# Shaping an antibody against uracil-DNA glycosylase

A lone tryptophan near the start of the chain stands out on this site of uracil-DNA glycosylase, amid a leucine, a proline and many charged side chains. The binder is an antibody Fv. Every structure and outcome here is an unverified prediction from a model, not a measurement.

Target sequence: MVCKWYELCPIKKFTDEGLLESRWVEEYCKKKDGYKRCERYRLEEKGVYHSDYMLPDGKIDENLKISAGRGI

Starting design: VH: EVQLVESGGGVVQPGRSLRLSCAASGFTFSKKYMHWVRQAPGKGPEWVAVIRDQPRFSHSADSVKGRFTISRDNSFNTLYLQMNSLGPEDTAVYYCARLGPITVGDTVYAALDFWGQGTLVTVSS VL: QSVLTQPPSVSGAPGQRVTISCTGSSSIDEDDDDFHWYQQLPGRAPKLLIFDVNKRPSGVPDRFSGSKSGTSASLAITGLQTEDEAYYYCQSWDNSLSQQVFGGGTKVTVL

Predicted structure:
């Protein structure tokens, strides 16, 4: 089973844009049952706010935040 | 009270375009994920698209991808569906629906908890 | 191709119990409680009846209940009433299509 939030997830968007390495999508989003270890999935299922720059391990990537902000 | 009011439906010829609107009131629209769901006559509902509270994130069904675009204007509490290259298979009642948080005890759940009354789109030559 | 399969109709007399099956294909996650039910009265929009397998929104009577086994779900209506005559649709997530899917619906007829 793969993550049902994938198509709406910033991790997918930043990976597609080349701002984030693909291992996050490969290990959490598209690996069978990988979403069960994803902090973004846990919070999304509970309707709890979480930063678009929070990685699946729960840590905020400040370099990603700077890089994505420049593209805005 | 929560209200969702769709508009913009009508009869159009194949190949034409149509833009649907959904006016929302009675809740904080800018903080809710919103969906379009359609229902062809005599059939069950078919999910069409979802858009996050952050409008740059959206997802559409394969059956409409590349032809339909979901969008929203959080300043005017309005959800949109731009429908291009319409064919007979797109004939349906189009509903907007809210993905609401539903709180049960300490836990929050997500389900399509409010639907508008729909707007009919008929694609006919 | 039906990812969620429902019988076309079921019927019962007032006061009786009816059940509606919703059989999911292997693209449905058996470990996930992402199963919902909607009631649709004639000429009306669908209304959320049951969410997350077995939970009722405020205002839905307790004679409506849901359960799940594997990739399949069941809706039960006890104490059947004439106003329960409607179409009932199940909904879940299809992992192969990466989208929400609905069943074809079951008409409940009250005899």
């Amino acid at each position: 089973m793969v993550c049902k939030w994938y198509e709406l997830c910033p991790i997918k968007k930043f990976t597609d844009e080349g701002l984030l390495e693909s291992r996050w999508v490969e290990e959490y989003c598209k690996k069978k049952d990988g979403y069960k270890r994803c902090e973004r999935y846990r919070l999304e299922e509970k309707g709890v706010y979480h930063s678009d720059y929070m990685l699946p391990d729960g840590k905020i990537d400040e370099n990603l935040k700077i890089s994505a902000g420049r593209g805005i | 009270e929560v209200q969702l009011v769709e508009s913009g439906g009508g009869v159009v010829q194949p190949g034409r375009s149509l833009r649907l609107s959904c006016a929302a009131s009675g809740f904080t629209f800018s903080k809710k994920y919103m969906h379009w769901v359609r229902q062809a006559p005599g059939k069950g509902p078919e999910w069409v698209a979802v858009i996050r509270d952050q409008p740059r994130f959206s997802h559409s069904a394969d059956s409409v991808k590349g032809r339909f675009t979901i969008s929203r204007d959080n300043s005017f509490n309005t959800l949109y569906l731009q429908m291009n290259s319409l064919g007979p298979e797109d004939t349906a009642v189009y509903y907007c629906a809210r993905l609401g948080p539903i709180t049960v005890g300490d836990t929050v759940y997500a389900a399509l908890d409010f639907w508008g009354q729909g707007t009919l789109v008929t694609v006919s030559s | 191709q039906s990812v969620l399969t429902q019988p076309p109709s079921v019927s019962g007399a007032p006061g009786q119990r009816v059940t509606i099956s919703c059989t999911g294909s292997s693209s449905i996650d058996e470990d996930d409680d992402d199963f919902h039910w909607y009631q649709q009265l004639p000429g009306r929009a669908p209304k959320l009846l049951i969410f997350d397998v077995n939970k009722r929104p405020s205002g839905v009577p307790d004679r409506f209940s849901g359960s799940k086994s594997g990739t399949s779900a069941s809706l039960a209506i006890t104490g059947l009433q004439t106003e329960d005559e409607a179409y009932y649709y199940c909904q879940s997530w299809d992992n192969s299509l990466s989208q929400q899917v609905f069943g074809g619906g079951t008409k409940v007829t009250v005899l």

Heavy- and light-chain residues carry the prefixes H: and L:, target residues carry none, and numbering is sequential along each chain. Each candidate is compared with the reference, the best design so far.

## CDR-H2 near D52

Problem: Would ordering H:R56E be expected to give me a better binder?

Solution: Yes, a better predicted binder, and it becomes the reference. The arginine lies against K13 and forms a salt bridge with D52, whereas glutamate only grazes K13. Removing a positive charge beside that lysine may outweigh losing the bridge.

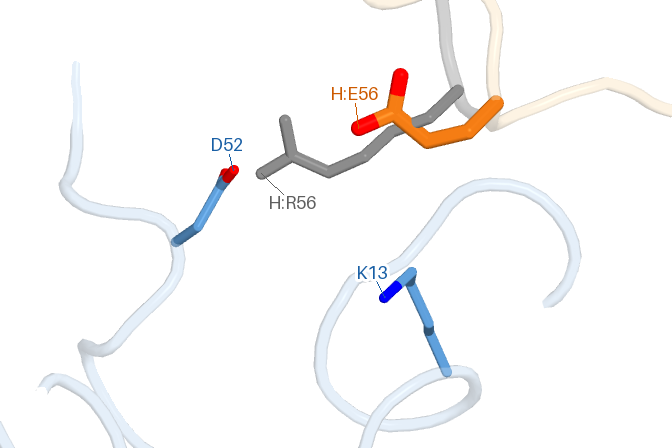
H:R56E near K13 and D52, with the old side chain gray, the new one orange and target residues blue. Each close-up shows one of several predicted models, with close polar atoms joined by dashes; the text counts only contacts that most of the models share.

Problem: Predict the consequence of H:R52K for target engagement.

Solution: Probably weaker engagement. Lysine keeps the D52 salt bridge but loses arginine's packing against L8 and its hydrogen bond to the L8 backbone, and sits near the positive R40. Arginine's broad guanidinium apparently offers more than charge.

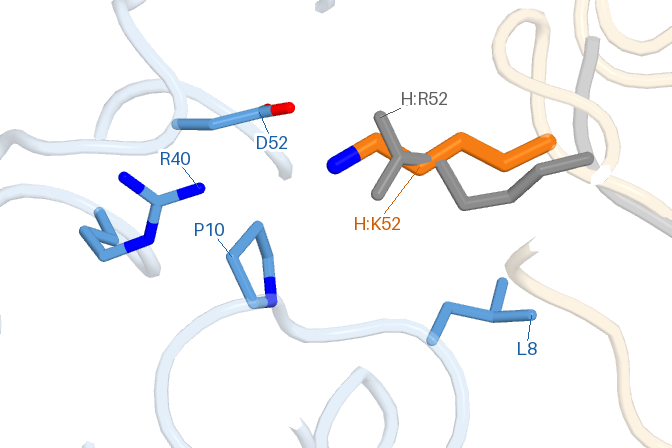
H:R52K with L8, P10, R40 and D52.

## The light chain around K4

Problem: Is the L:D34Y variant predicted to bind more strongly or more weakly than the reference?

Solution: More weakly, in the model. The CDR-L1 aspartate's salt bridge with K4 gives way to a glancing contact, and L:N95 loses its hydrogen bond to the V2 backbone. A neutral ring seems a poor substitute for the charge.

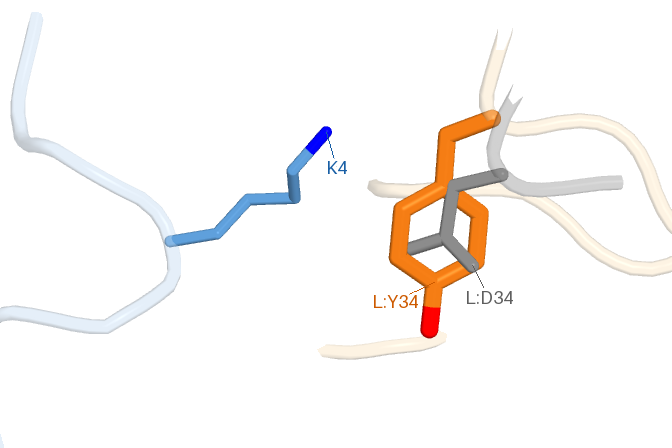
L:D34Y beside K4.

Problem: What's the verdict on L:E30D with L:D32N?

Solution: Unfavourable, with weaker predicted binding. Position L:30 makes no lasting contact either way. Asparagine at L:32 avoids the like charge of E45 and hydrogen-bonds to Y41, but gives up a K4 salt bridge. Hydrogen bonds from L:D29 to Y35 and L:N95 to V2 also disappear. Neither mutation can be blamed alone.

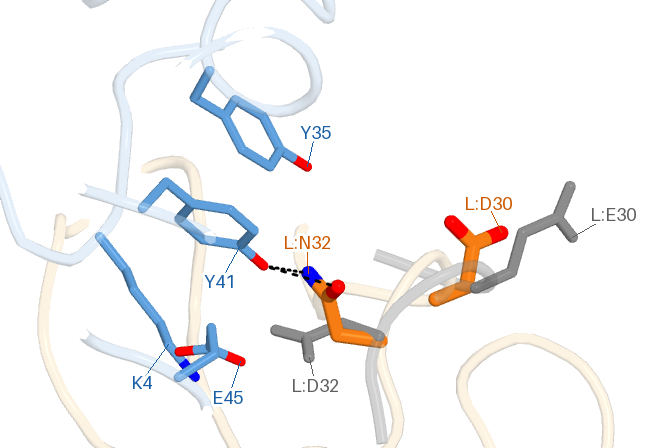
L:D32N and L:E30D with K4, Y35, Y41 and E45.

Problem: Good or bad for predicted binding: L:D34Q, L:W93Q and L:N95I together?

Solution: Very bad, and the model cannot place the antibody reliably. The candidate removes a salt bridge to K4, the CDR-L3 tryptophan resting against that lysine, and the asparagine contacting M1 and V2. Together these may strip too much support from the target's N-terminus.

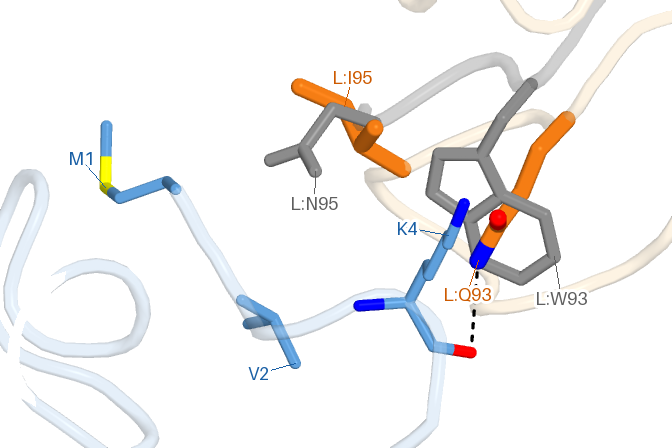
L:N95I and L:W93Q with M1, V2 and K4.

## The surface around W5, L8 and P10

Problem: Should I expect a better binder if I order H:F57W?

Solution: No, a far worse predicted binder, with no dependable placement. The CDR-H2 phenylalanine nestles against L8, C9, P10 and K13, where tryptophan's larger ring system may not fit.

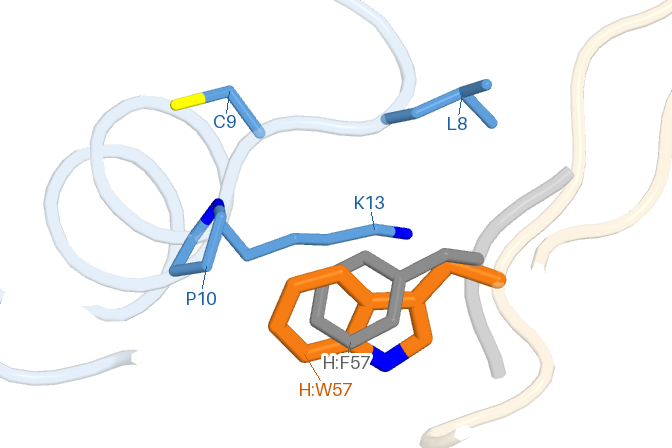
H:F57W with L8, C9, P10 and K13.

Problem: Predict how H:Y33T with L:D32N affects engagement.

Solution: Probably much weaker engagement, and the complex is too uncertain to read. In the reference, the CDR-H1 tyrosine covers W5 and L8 and hydrogen-bonds to E44, while L:D32 pairs with K4. Giving up both at once may be too costly.

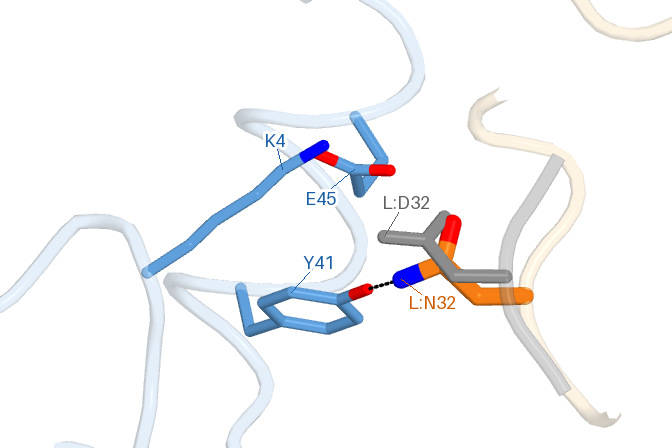
L:D32N with K4, Y41 and E45.

Problem: Is the variant with H:Y33T and H:L99F a stronger or weaker predicted binder?

Solution: Weaker, by prediction. In CDR-H3, phenylalanine settles against W5, which leucine only brushes, but threonine keeps none of the tyrosine's contacts. CDR-H2 also loosens: H:R52 loses its bond to the L8 backbone, H:F57 leaves L8, and H:Q54 releases D52. The aromatic contact apparently cannot compensate.

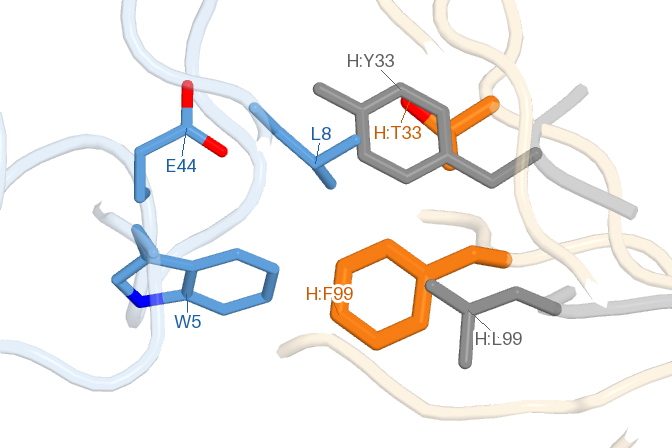
H:Y33T and H:L99F with W5, L8 and E44.

Problem: What's the verdict on H:Y33T, H:D53G and H:Q54S together?

Solution: Favourable: predicted binding improves, and all three enter the reference. Threonine only skims L8, position H:53 stays out of steady contact, and serine preserves glutamine's hydrogen bond to D52. The antibody shifts, bringing H:K31 against Y49 and H:R52 against P10, while some L8 contacts and the L:D29 bond to Y35 are lost. Smaller CDR-H2 residues may permit a seating that suits threonine, though no mutation is isolated.

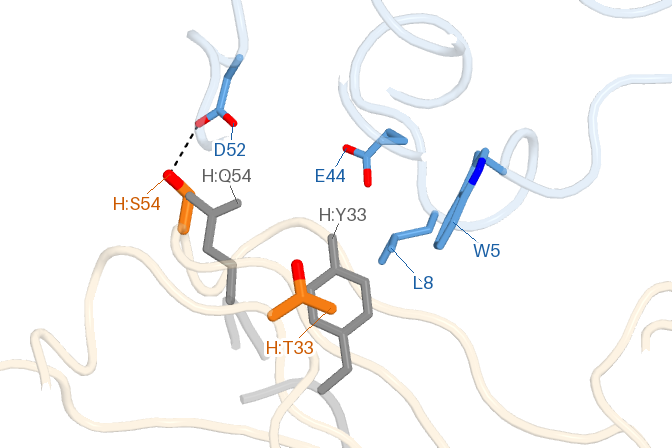
H:Y33T and H:Q54S with W5, L8, E44 and D52.

Problem: Good or bad for predicted binding: H:F57I with H:H59Y?

Solution: Very bad, with no trustworthy model of the complex. H:F57 now lies against P10, K13, F14 and D52, and H:H59 against E7. Branched isoleucine may match that surface poorly, or tyrosine may crowd it.

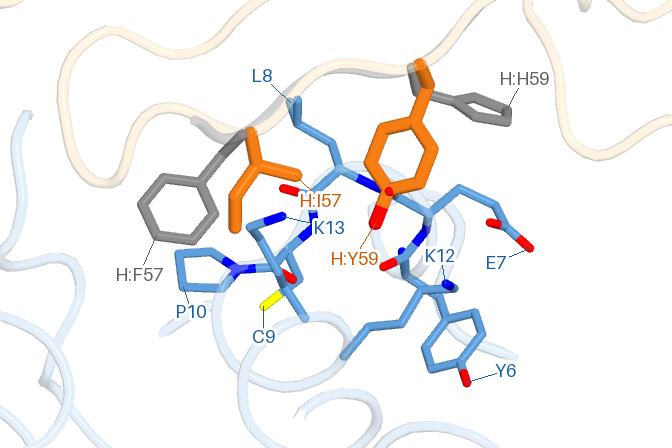
H:F57I and H:H59Y laid onto the earlier design's pose, with target residues including E7, L8, P10 and K13.

Problem: Would ordering H:T33Y, H:P101Q and L:W93E together be expected to give me a better binder?

Solution: No, a far worse one in the model. Tyrosine regains W5, L8 and E44, glutamine hydrogen-bonds to the G47 backbone that proline hardly reaches, and glutamate adds a salt bridge to K4. However, H:L99 leaves W5, H:A110 loses its backbone hydrogen bond with E45, and L:D34 nears that same acid. Attractive new contacts may come at the expense of CDR-H3's fit.

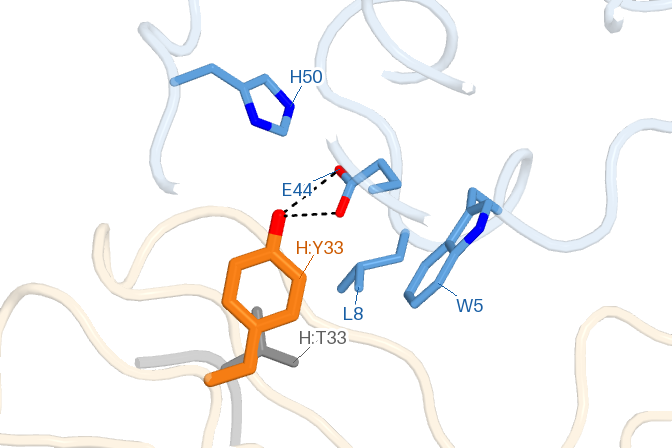
H:T33Y with W5, L8, E44 and H50.

Problem: Predict the consequence of H:F57Y for target engagement.

Solution: Probably much weaker engagement. Tyrosine keeps P10, K13 and D52 but loses F14, and H:R52 loses a hydrogen bond to the H50 backbone. The added hydroxyl may keep the ring from seating against the nonpolar F14.

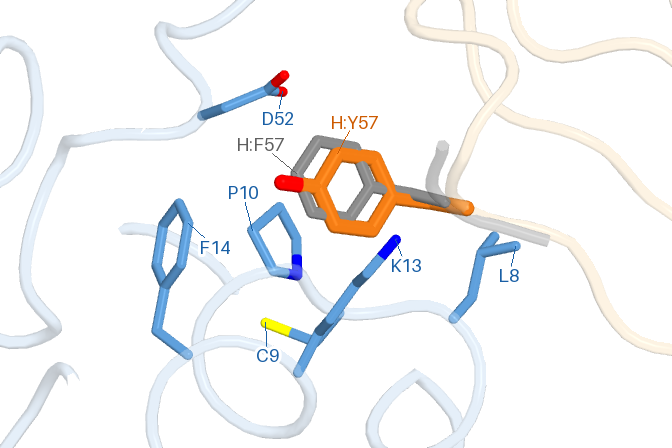
H:F57Y with L8, C9, P10, K13, F14 and D52.

## CDR-H3, CDR-L1 and CDR-H2

Problem: Is the variant with H:L99F and L:D32N predicted to be stronger or weaker than the reference?

Solution: Stronger, in the model, and both mutations are kept. Phenylalanine, like leucine, rests on W5, perhaps matching its flat ring better. Here L:D32 has no K4 salt bridge to lose, so asparagine trades repulsion from E45 for a hydrogen bond to Y35. Both mutations appear in earlier losing candidates, which suggests that context matters.

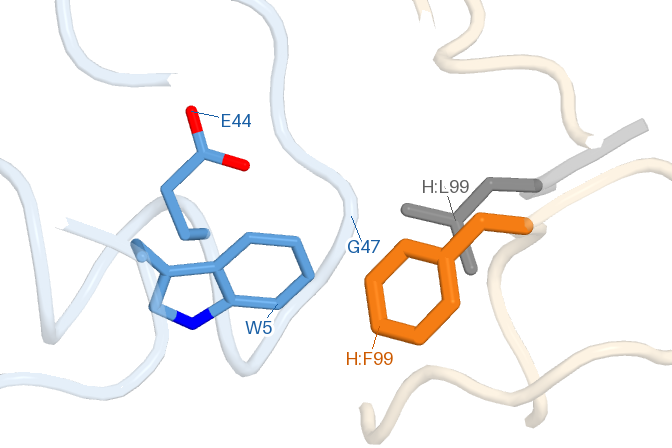
H:L99F with W5, E44 and G47.

Problem: What's the verdict on H:T33A with L:N32D?

Solution: Very unfavourable, with far weaker predicted binding. Alanine loses threonine's light contact with L8 and E44, aspartate loses the Y35 hydrogen bond, and H:R52 releases the H50 backbone. Modest contacts may be steadying the wider interface.

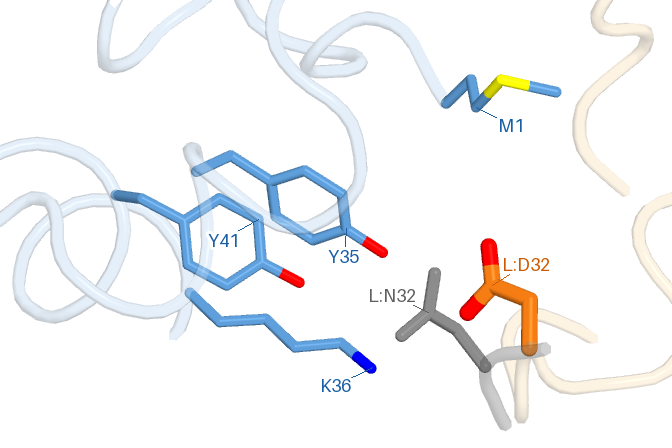
L:N32D with M1, Y35, K36 and Y41.

Problem: Good or bad for predicted binding: H:A110L with L:N32D?

Solution: Very bad. Leucine reaches W5 and E45 but forfeits alanine's backbone bond with E45 and its contact with K46. Aspartate exchanges Y35 for a K4 salt bridge, while H:K31 leaves Y49 and H:R52 releases H50. Extra bulk may displace CDR-H3, though the aspartate could share the blame.

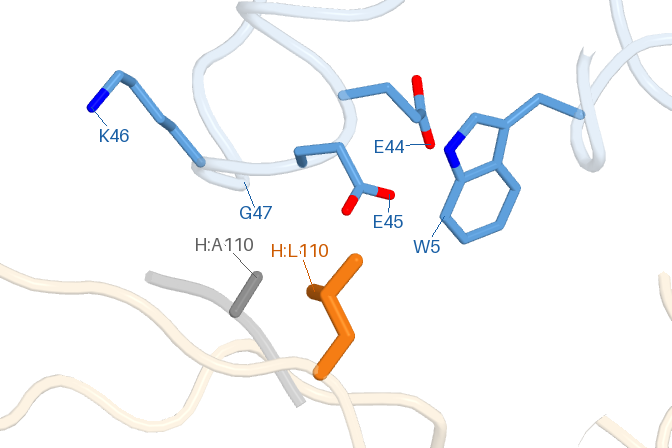
H:A110L with W5, E44, E45, K46 and G47.

Problem: Should I expect a better binder from ordering H:F57Y on the present reference?

Solution: No, a far worse predicted binder. Tyrosine again loses F14, and H:R52 loses both its H50 backbone bond and its D52 salt bridge. The hydroxyl seems to disturb neighbouring contacts in either background.

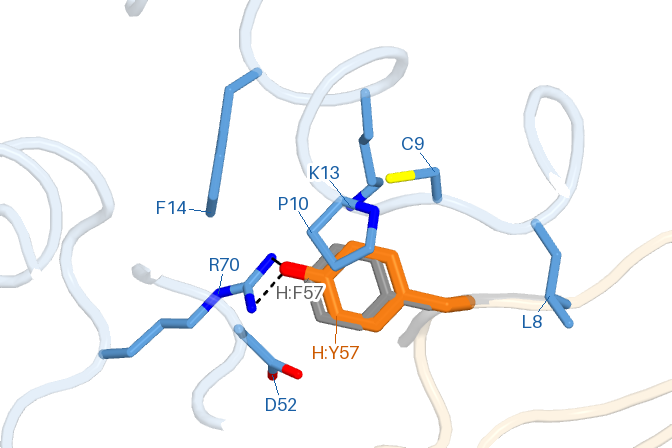
H:F57Y with target residues including P10, K13, F14, D52 and R70.

## What this target wants

The best design carries H:Y33T, H:D53G, H:Q54S, H:R56E, H:L99F and L:D32N. Its interface is modelled confidently, and it is predicted to bind far better than the start.

Final design: VH: EVQLVESGGGVVQPGRSLRLSCAASGFTFSKKTMHWVRQAPGKGPEWVAVIRGSPEFSHSADSVKGRFTISRDNSFNTLYLQMNSLGPEDTAVYYCARFGPITVGDTVYAALDFWGQGTLVTVSS VL: QSVLTQPPSVSGAPGQRVTISCTGSSSIDEDNDDFHWYQQLPGRAPKLLIFDVNKRPSGVPDRFSGSKSGTSASLAITGLQTEDEAYYYCQSWDNSLSQQVFGGGTKVTVL

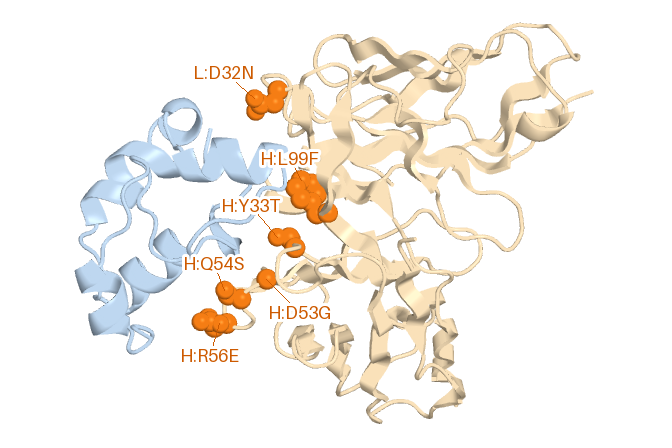
The whole final complex, with the target pale blue, the binder pale orange and side chains that differ from the start as orange spheres.

In CDR-H2, the predictions favour phenylalanine at H:57 against P10, K13 and F14, and arginine at H:52 to reach E44, D52 and the H50 backbone. They prefer glutamate to arginine at H:56, and favour aspartate at L:34 to pair with K4.

With less certainty, because these positions change only in combination, they favour threonine at H:33 alongside H:G53 and H:S54, phenylalanine at H:99 against W5, a small H:110 whose backbone meets E45, neutral asparagine at L:32 for Y35, and tryptophan at L:93 beside K4.

The predictions argue against a larger or more polar ring at H:57, lysine at H:52, and removing the charge at L:34. They also caution against new side-chain contacts that cost the backbone hydrogen bonds to E45 and H50.